# Nanobody mutations at the interface with a Zhihengliuella M48 metallopeptidase

The target was an M48 family metallopeptidase from Zhihengliuella, possibly a single domain of the protein.

Target sequence: MALQVIREYRIDDGTPVRILASTRRNKSVAAKWRGAAIEVTVPAWMSEDAQARHVDSLLRRMRSKRGLAAHRRSDDALLQRARRLDVEYLHGLARPEVVRWVTNQNSRWASATSARKSIRVSHRLKGAPDYVLDAVLVHELSHLIATDGHGPQFRALERRYPRLEEANAFLAGASFAWGTATGDSTPGLDDDPDEDDPDDEDADGPDADGSDTAESAGPAPGSRPNADGLDLNGWL

Starting nanobody (VHH), numbered sequentially along the chain: QVQLVESGGGLVRTGGSLRLSCAASGSISGGNVMKWYRQAPGLQREWIATIGELGEVYYASSVEGRFTGSRENEETVYLYLNNLEPEDTAVYYCEVYLRDSFPSYWGQGTQVTVSS

Folding the sequences together gives this model.
């Protein structure tokens, strides 16, 4: 057996930890987030004392501010976040299968593909406040449920998120700052769930596809905030 | 058209238990999702649980481990409230969502009061 679970426990903040022994590892100890849990893989030959020292060091790094920020930015964390929002706000009906960060989404903050149960989120949102990211996710999740594009079914679902207007104001401000600083066109939330969107990297300011989206198109972007830095540093 | 009636609320001491029911009437065939909420005076309505068509249940973190939801059939769900605390005092509401119709439907609520 290449991998075997040898220990399961919770650390002091309640985080589940699973220790796996690997016959294929020579000297390394590795850890990754698996949902809310941490999986640590150790060499099968490693003594309990050596395991404890390496595991403690690695868990400390995973739980640090930097380690938690990296976890929040992972595609797995994004998928789990989307699934929680689906259940809480959208009746658990969207059932996304793939949710991931993308770097080739320049004209839109996010997009959904209903046939694939997938959502793509611009990396520019990695540093955004949680309430903004959640609004964007609820918008895209609503496309996985509604069959009327941006019609009444879609709007009724989207409006179940209570901070929708506040988040839209934030995103409008973000788009204005991009346009003012660079003179370029700005991202929006105007995608159609039936769009096939695997590689849309060169579209740089086409109008919204629906009647509900105001046009904010301008010149192509030059320099723009990093999604990791969409905190106040990117605005000031 | 769907009507919902919540029942089973009442006065209970800290540490006590109650079972709430939500019963729907009208045209609810074709699958539905039922959800539980609560609202204490002066506070915003709080989501408690989502009960899917097949009886799968999802909980808010504030009640997970103490509250249990279940589905009896298409028309009826329960919420079992255990280890109740005074902070659980609220009106408890049920919502039903039918995939093919809008808007969702709400009950009138049932009062739960937890005394010290």
């Amino acid at each position: 057996m290449a991998l075997q679970v040898i220990r399961e426990y919770r650390i002091d903040d309640g985080t589940p930890v699973r220790i796996l022994a690997s016959t294929r590892r020579n000297k390394s100890v590795a850890a990754k987030w698996r949902g809310a849990a941490i999986e640590v893989t150790v060499p099968a030959w490693m003594s309990e004392d050596a395991q404890a020292r390496h595991v403690d060091s690695l868990l400390r790094r995973m739980r640090s501010k930097r380690g938690l920020a990296a976890h929040r930015r992972s595609d797995d964390a994004l998928l789990q976040r989307a699934r929680r929002l689906d259940v809480e706000y959208l009746h658990g009906l969207a059932r996304p299968e793939v949710v991931r960060w993308v770097t080739n989404q320049n004209s839109r903050w996010a997009s959904a593909t209903s046939a694939r149960k997938s959502i793509r989120v611009s990396h520019r949102l990695k540093g955004a406040p949680d309430y903004v990211l959640d609004a964007v996710l609820v918008h895209e999740l609503s496309h996985l449920i509604a069959t009327d594009g941006h019609g009444p079914q879609f709007r009724a679902l989207e409006r179940r998120y209570p901070r929708l207007e506040e988040a839209n104001a934030f995103l409008a401000g973000a788009s204005f700052a991009w346009g003012t600083a660079t003179g370029d066109s700005t991202p929006g939330l105007d995608d159609d769930p039936d769009e096939d969107d695997p590689d849309d990297e060169d579209a740089d300011g086409p109008d919204a596809d629906g009647s509900d989206t105001a046009e904010s198109a301008g010149p192509a972007p030059g320099s723009r905030p990093n999604a990791d830095g969409l905190d106040l540093n990117g605005w000031l | 058209q769907v009507q919902l009636v919540e029942s089973g609320g009442g006065l209970v001491r800290t540490g006590g238990s109650l079972r709430l029911s939500c019963a729907a009437s009208g045209s609810i065939s074709g699958g539905n999702v039922m959800k539980w909420y609560r609202q204490a005076p002066g506070l915003q309505r709080e989501w408690i649980a989502t009960i899917g068509e097949l009886g799968e249940v999802y909980y808010a973190s504030s009640v997970e481990g103490r509250f249990t939801g279940s589905r009896e059939n298409e028309e009826t769900v329960y919420l079992y409230l255990n280890n109740l605390e005074p902070e659980d005092t609220a009106v408890y509401y049920c919502e039903v969502y039918l995939r093919d119709s809008f808007p969702s439907y709400w009950g009138q609520g049932t009062q739960v009061t937890v005394s010290s």

All structures and effects on binding described here are a computational model's best estimates, and none was measured.

## CDR3 and the surface around target H91 and R160

The P103E mutation in CDR3 was predicted to improve binding. Neither the proline nor the glutamate made a stable contact with the target, so direct contacts did not explain the gain. An indirect effect of loop conformation or charge was possible. This variant became the working design.

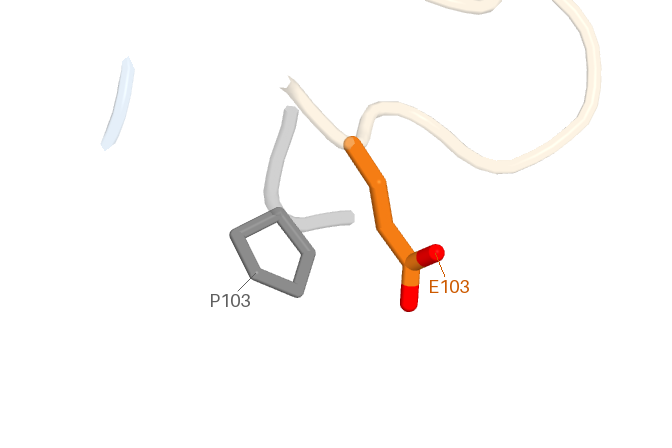
P103E, with no target residue near enough to be drawn; in all close-ups, the old side chain is gray, the new one orange and any target residues blue. The close-ups each come from a single predicted structure, whose polar contacts are dashed; the text counts only contacts that most of the models share.

At the next position, S104Y was predicted to impair binding severely. The serine had only grazed target H91 and R160, whereas the tyrosine packed against both and hydrogen-bonded to H91. The added contacts did not account for the loss, although a bulky ring may have crowded two residues that other binder side chains already engaged. S104 was retained.

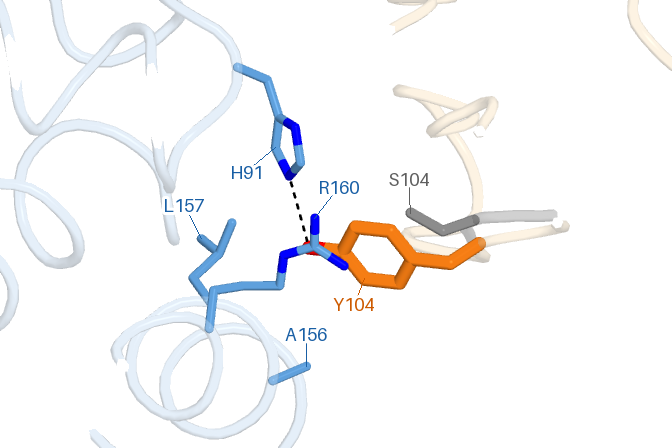
S104Y with target H91, A156, L157 and R160.

A large predicted impairment of binding also followed E95N in CDR3. Binder E95 had formed a salt bridge with R160, on a target helix, and with asparagine in its place the model could not position the nanobody reliably. Asparagine is shorter and uncharged, so loss of the ion pair was the likely cause. The working design kept its glutamate.

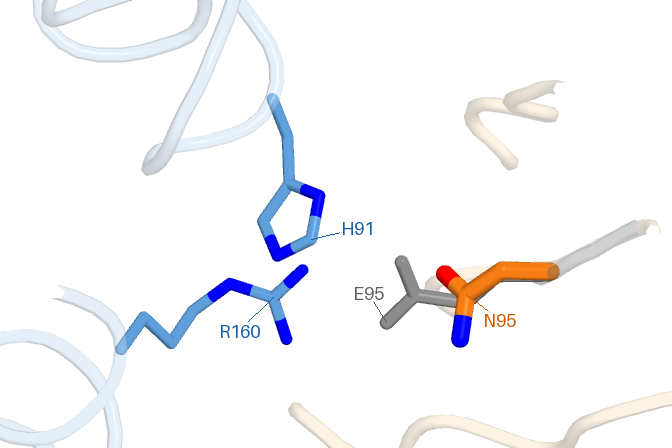
E95N, overlaid on the working design's pose, with target H91 and R160.

Y97V, also in CDR3, was predicted to impair binding. The tyrosine had rested against H91 and L93 in a target loop, but the smaller valine reached only H91. Elsewhere, binder K35 gained a hydrogen bond to H91, and binder F102 picked up packing against target L93 and I145. These adjustments apparently did not make up for the missing ring, and the mutation was dropped.

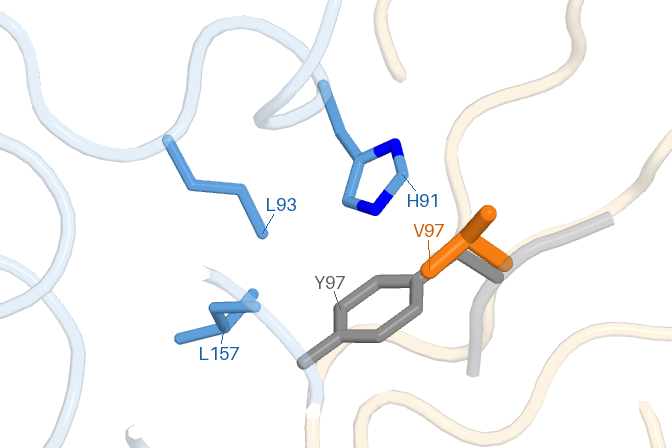
Y97V with target H91, L93 and L157.

With E95R, binding was predicted to be strongly impaired. The salt bridge gave way to a complex with no dependable pose. Arginine would have set a positive charge opposite target R160, which already lay near the positively charged binder K35, making repulsion a plausible added penalty. The variant was not pursued.

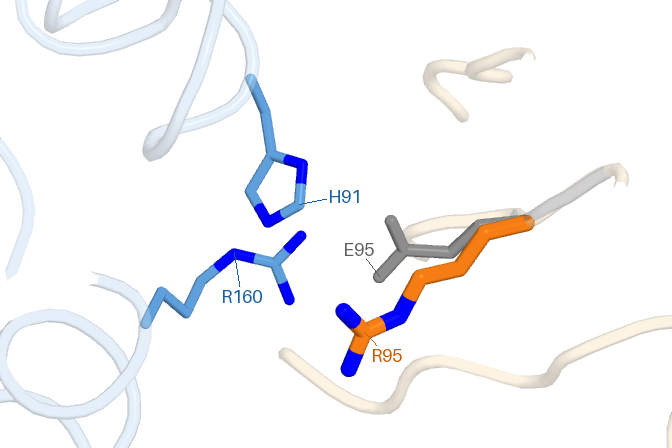
E95R, overlaid on the working design's pose, with target H91 and R160.

## CDR2 and CDR1 beside target V87 and H91

In CDR2, Y58I was predicted to impair binding substantially. Isoleucine still packed against the helical target residue V87, as tyrosine had, and binder K35 gained a hydrogen bond to the V87 backbone. The contacts alone therefore offered no clear explanation. A broad, flat ring may have covered this site better than a branched aliphatic group. Y58 stayed in the working design.

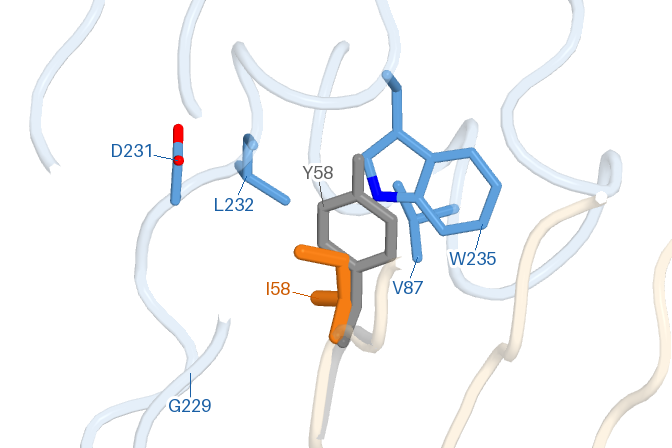
Y58I, with the old binder overlaid on the new pose, and target V87, G229, D231, L232 and W235.

Y58K was likewise predicted to cause a major impairment of binding. Lysine maintained contact with target V87, but the nanobody shifted on the target. Since both a hydrophobic and a flexible, charged replacement fared poorly, the shape of the tyrosine probably mattered more than simply touching V87. This variant was also discarded.

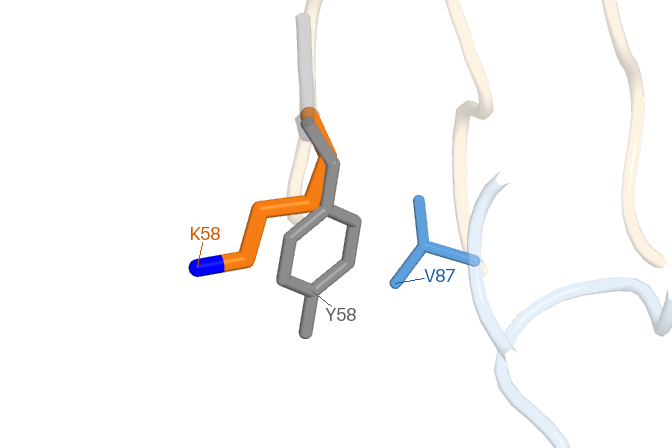
Y58K with target V87.

The CDR1 mutation V33Q was predicted to impair binding greatly. Valine had packed against target H91, and the longer glutamine extended this contact to L93. The wider reach did not explain the result, but the amide formed no hydrogen bond with the target, and partly burying an unpaired polar group can be costly. V33 was kept.

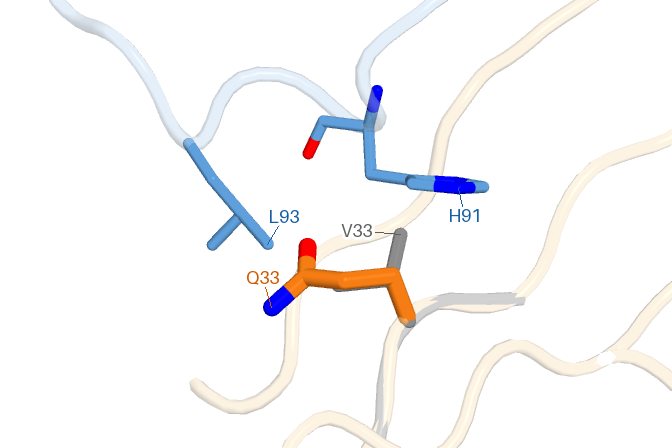
V33Q, with the old binder overlaid on the new pose, and target H91 and L93.

## Polar groups facing target R160 and the V87 backbone

For E95Q in CDR3, the prediction was again sharply impaired binding. The glutamate had been paired with target R160, whereas the glutamine variant yielded no trustworthy binding orientation. Glutamine closely matches glutamate in size and shape but lacks its charge. Together with the asparagine and arginine variants, this pointed to the negative charge as the essential feature, and binder E95 remained in place.

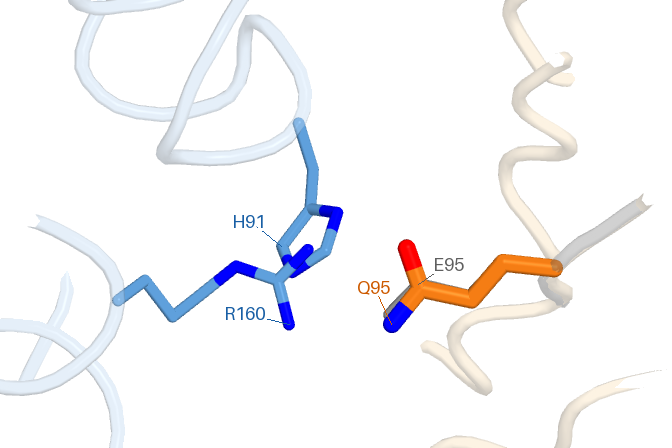
E95Q, overlaid on the working design's pose, with target H91 and R160.

T50V in CDR2 was predicted to impair binding by a wide margin. The threonine had hydrogen-bonded to the backbone of target V87. Valine, which has a methyl in place of the hydroxyl, instead packed against V87 and H91, while binder K35 gained a hydrogen bond to the V87 backbone. Because the two side chains are nearly the same shape, the loss most likely reflected the missing hydroxyl, for which K35 did not compensate. T50 was retained.

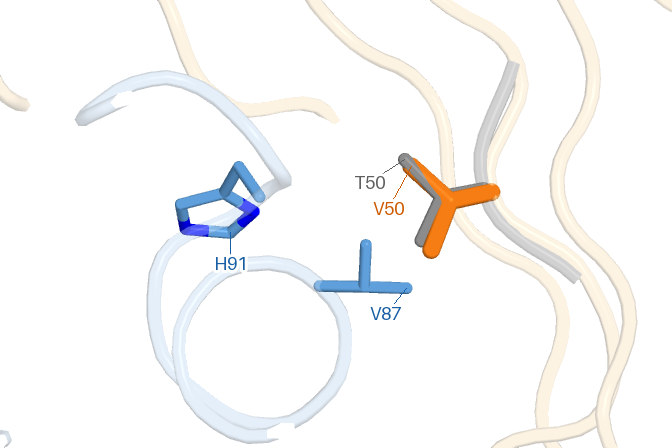
T50V, with the old binder overlaid on the new pose, and target V87 and H91.

## Binder position 97 and the target's H91–L93 loop

Y97L was predicted to impair binding severely. Leucine packed against target H91 and hydrogen-bonded to it through its own backbone, but lost the tyrosine's contact with L93. Binder K35 and E95 now also packed against H91, and F102 against target I145, while framework residue Y37 lost its hydrogen bond to target R160. That disturbance around R160 may explain why leucine fared worse than valine. The working design was unchanged.

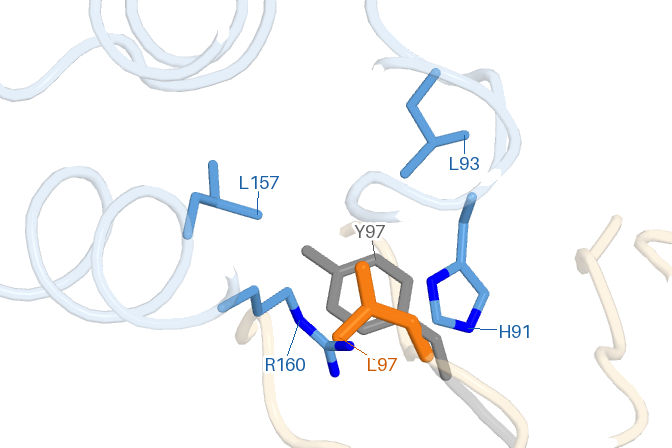
Y97L with target H91, L93, L157 and R160.

Binding was also predicted to be heavily impaired by Y97A. Cutting the side chain back to a methyl group removed the ring that had spanned target H91 and L93, and the model no longer settled on a credible pose. This suggested that packing at this position helped to seat the nanobody. The alanine was not adopted.

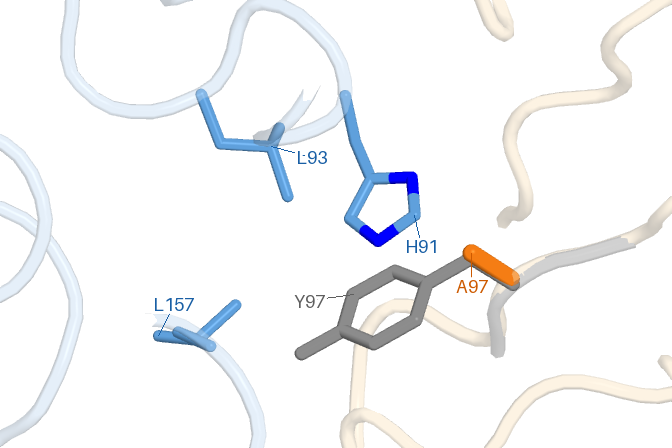
Y97A, overlaid on the working design's pose, with target H91, L93 and L157.

Y97F was predicted to improve binding. Phenylalanine preserved the packing against both target H91 and L93, and binder F102 gained contacts with I145 and L157, on target helices. The tyrosine hydroxyl had made no hydrogen bond to the target, so removing it may have suited the nonpolar surroundings and let F102 fit more closely. The working design now carried P103E+Y97F.

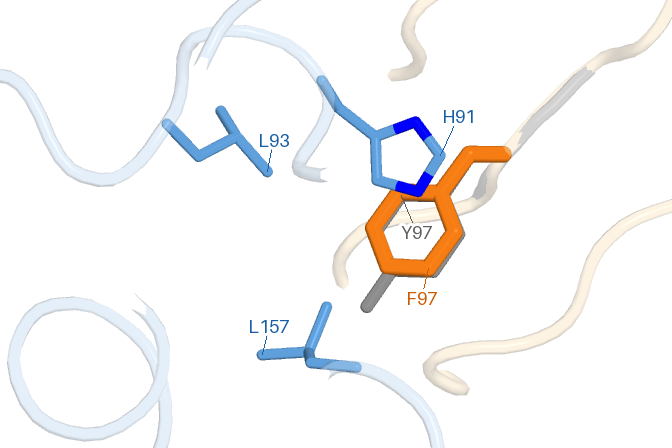
Y97F, with the old binder overlaid on the new pose, and target H91, L93 and L157.

Relative to this working design, F97I was predicted to impair binding. Isoleucine packed against target H91 but not L93. Binder K35 gained a hydrogen bond to H91, and F102 gained contact with L93 while losing L157. As with valine, F102 appeared to cover for the absent ring without fully replacing it. F97 was retained.

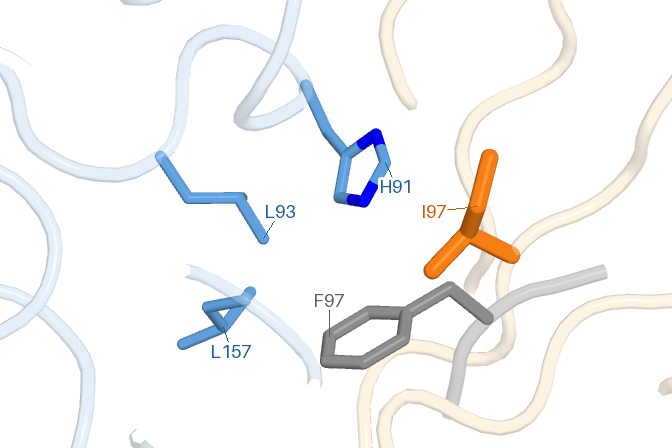
F97I with target H91, L93 and L157.

## The resulting complex

The best design was P103E+Y97F, which was predicted to bind far better than the starting nanobody and had a confidently modelled interface. It kept the starting contacts and added the F102 packing described above. Binder E56 also formed a salt bridge with target R95, binder R99 packed against target L93, and binder T50 against target H91.

Final nanobody sequence: QVQLVESGGGLVRTGGSLRLSCAASGSISGGNVMKWYRQAPGLQREWIATIGELGEVYYASSVEGRFTGSRENEETVYLYLNNLEPEDTAVYYCEVFLRDSFESYWGQGTQVTVSS

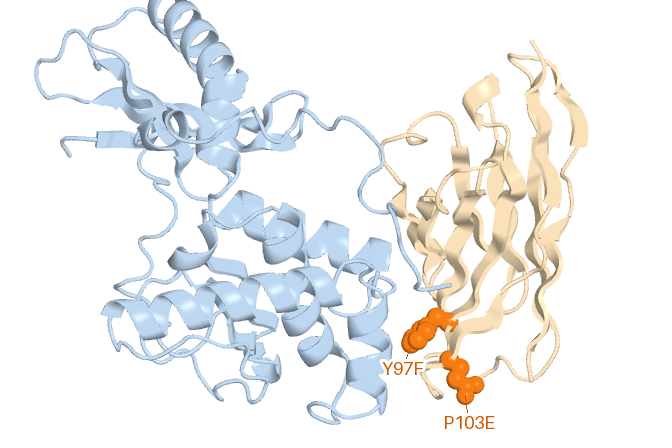
The whole final complex, with the target in pale blue, the binder in pale orange and the side chains changed by P103E+Y97F as orange spheres.

## What the predictions favor at this site

The predictions favored a negative charge at binder position 95, paired with target R160, with Y37 hydrogen-bonding to the same arginine. Against the target's H91–L93 loop, they favored an aromatic ring at position 97, phenylalanine over tyrosine, and a compact nonpolar valine at position 33. Near target V87, they favored the threonine hydroxyl at position 50 and the tyrosine ring at position 58. A small serine was preferred at position 104, and glutamate outperformed proline at position 103 without a stable target contact.

Binder K35 and W47 engaged the target's V87–E88 segment, and F102 lay against target I145, Q153 and L157. These positions were not mutated, so their preferences remained untested.

The predictions argued against neutralizing or reversing the charge at binder position 95, replacing the rings at 58 or 97 with nonaromatic side chains, removing the hydroxyl at 50, or introducing glutamine at 33 or tyrosine at 104. Additional contacts alone were a poor guide, since several variants gained them and were still predicted to bind less well.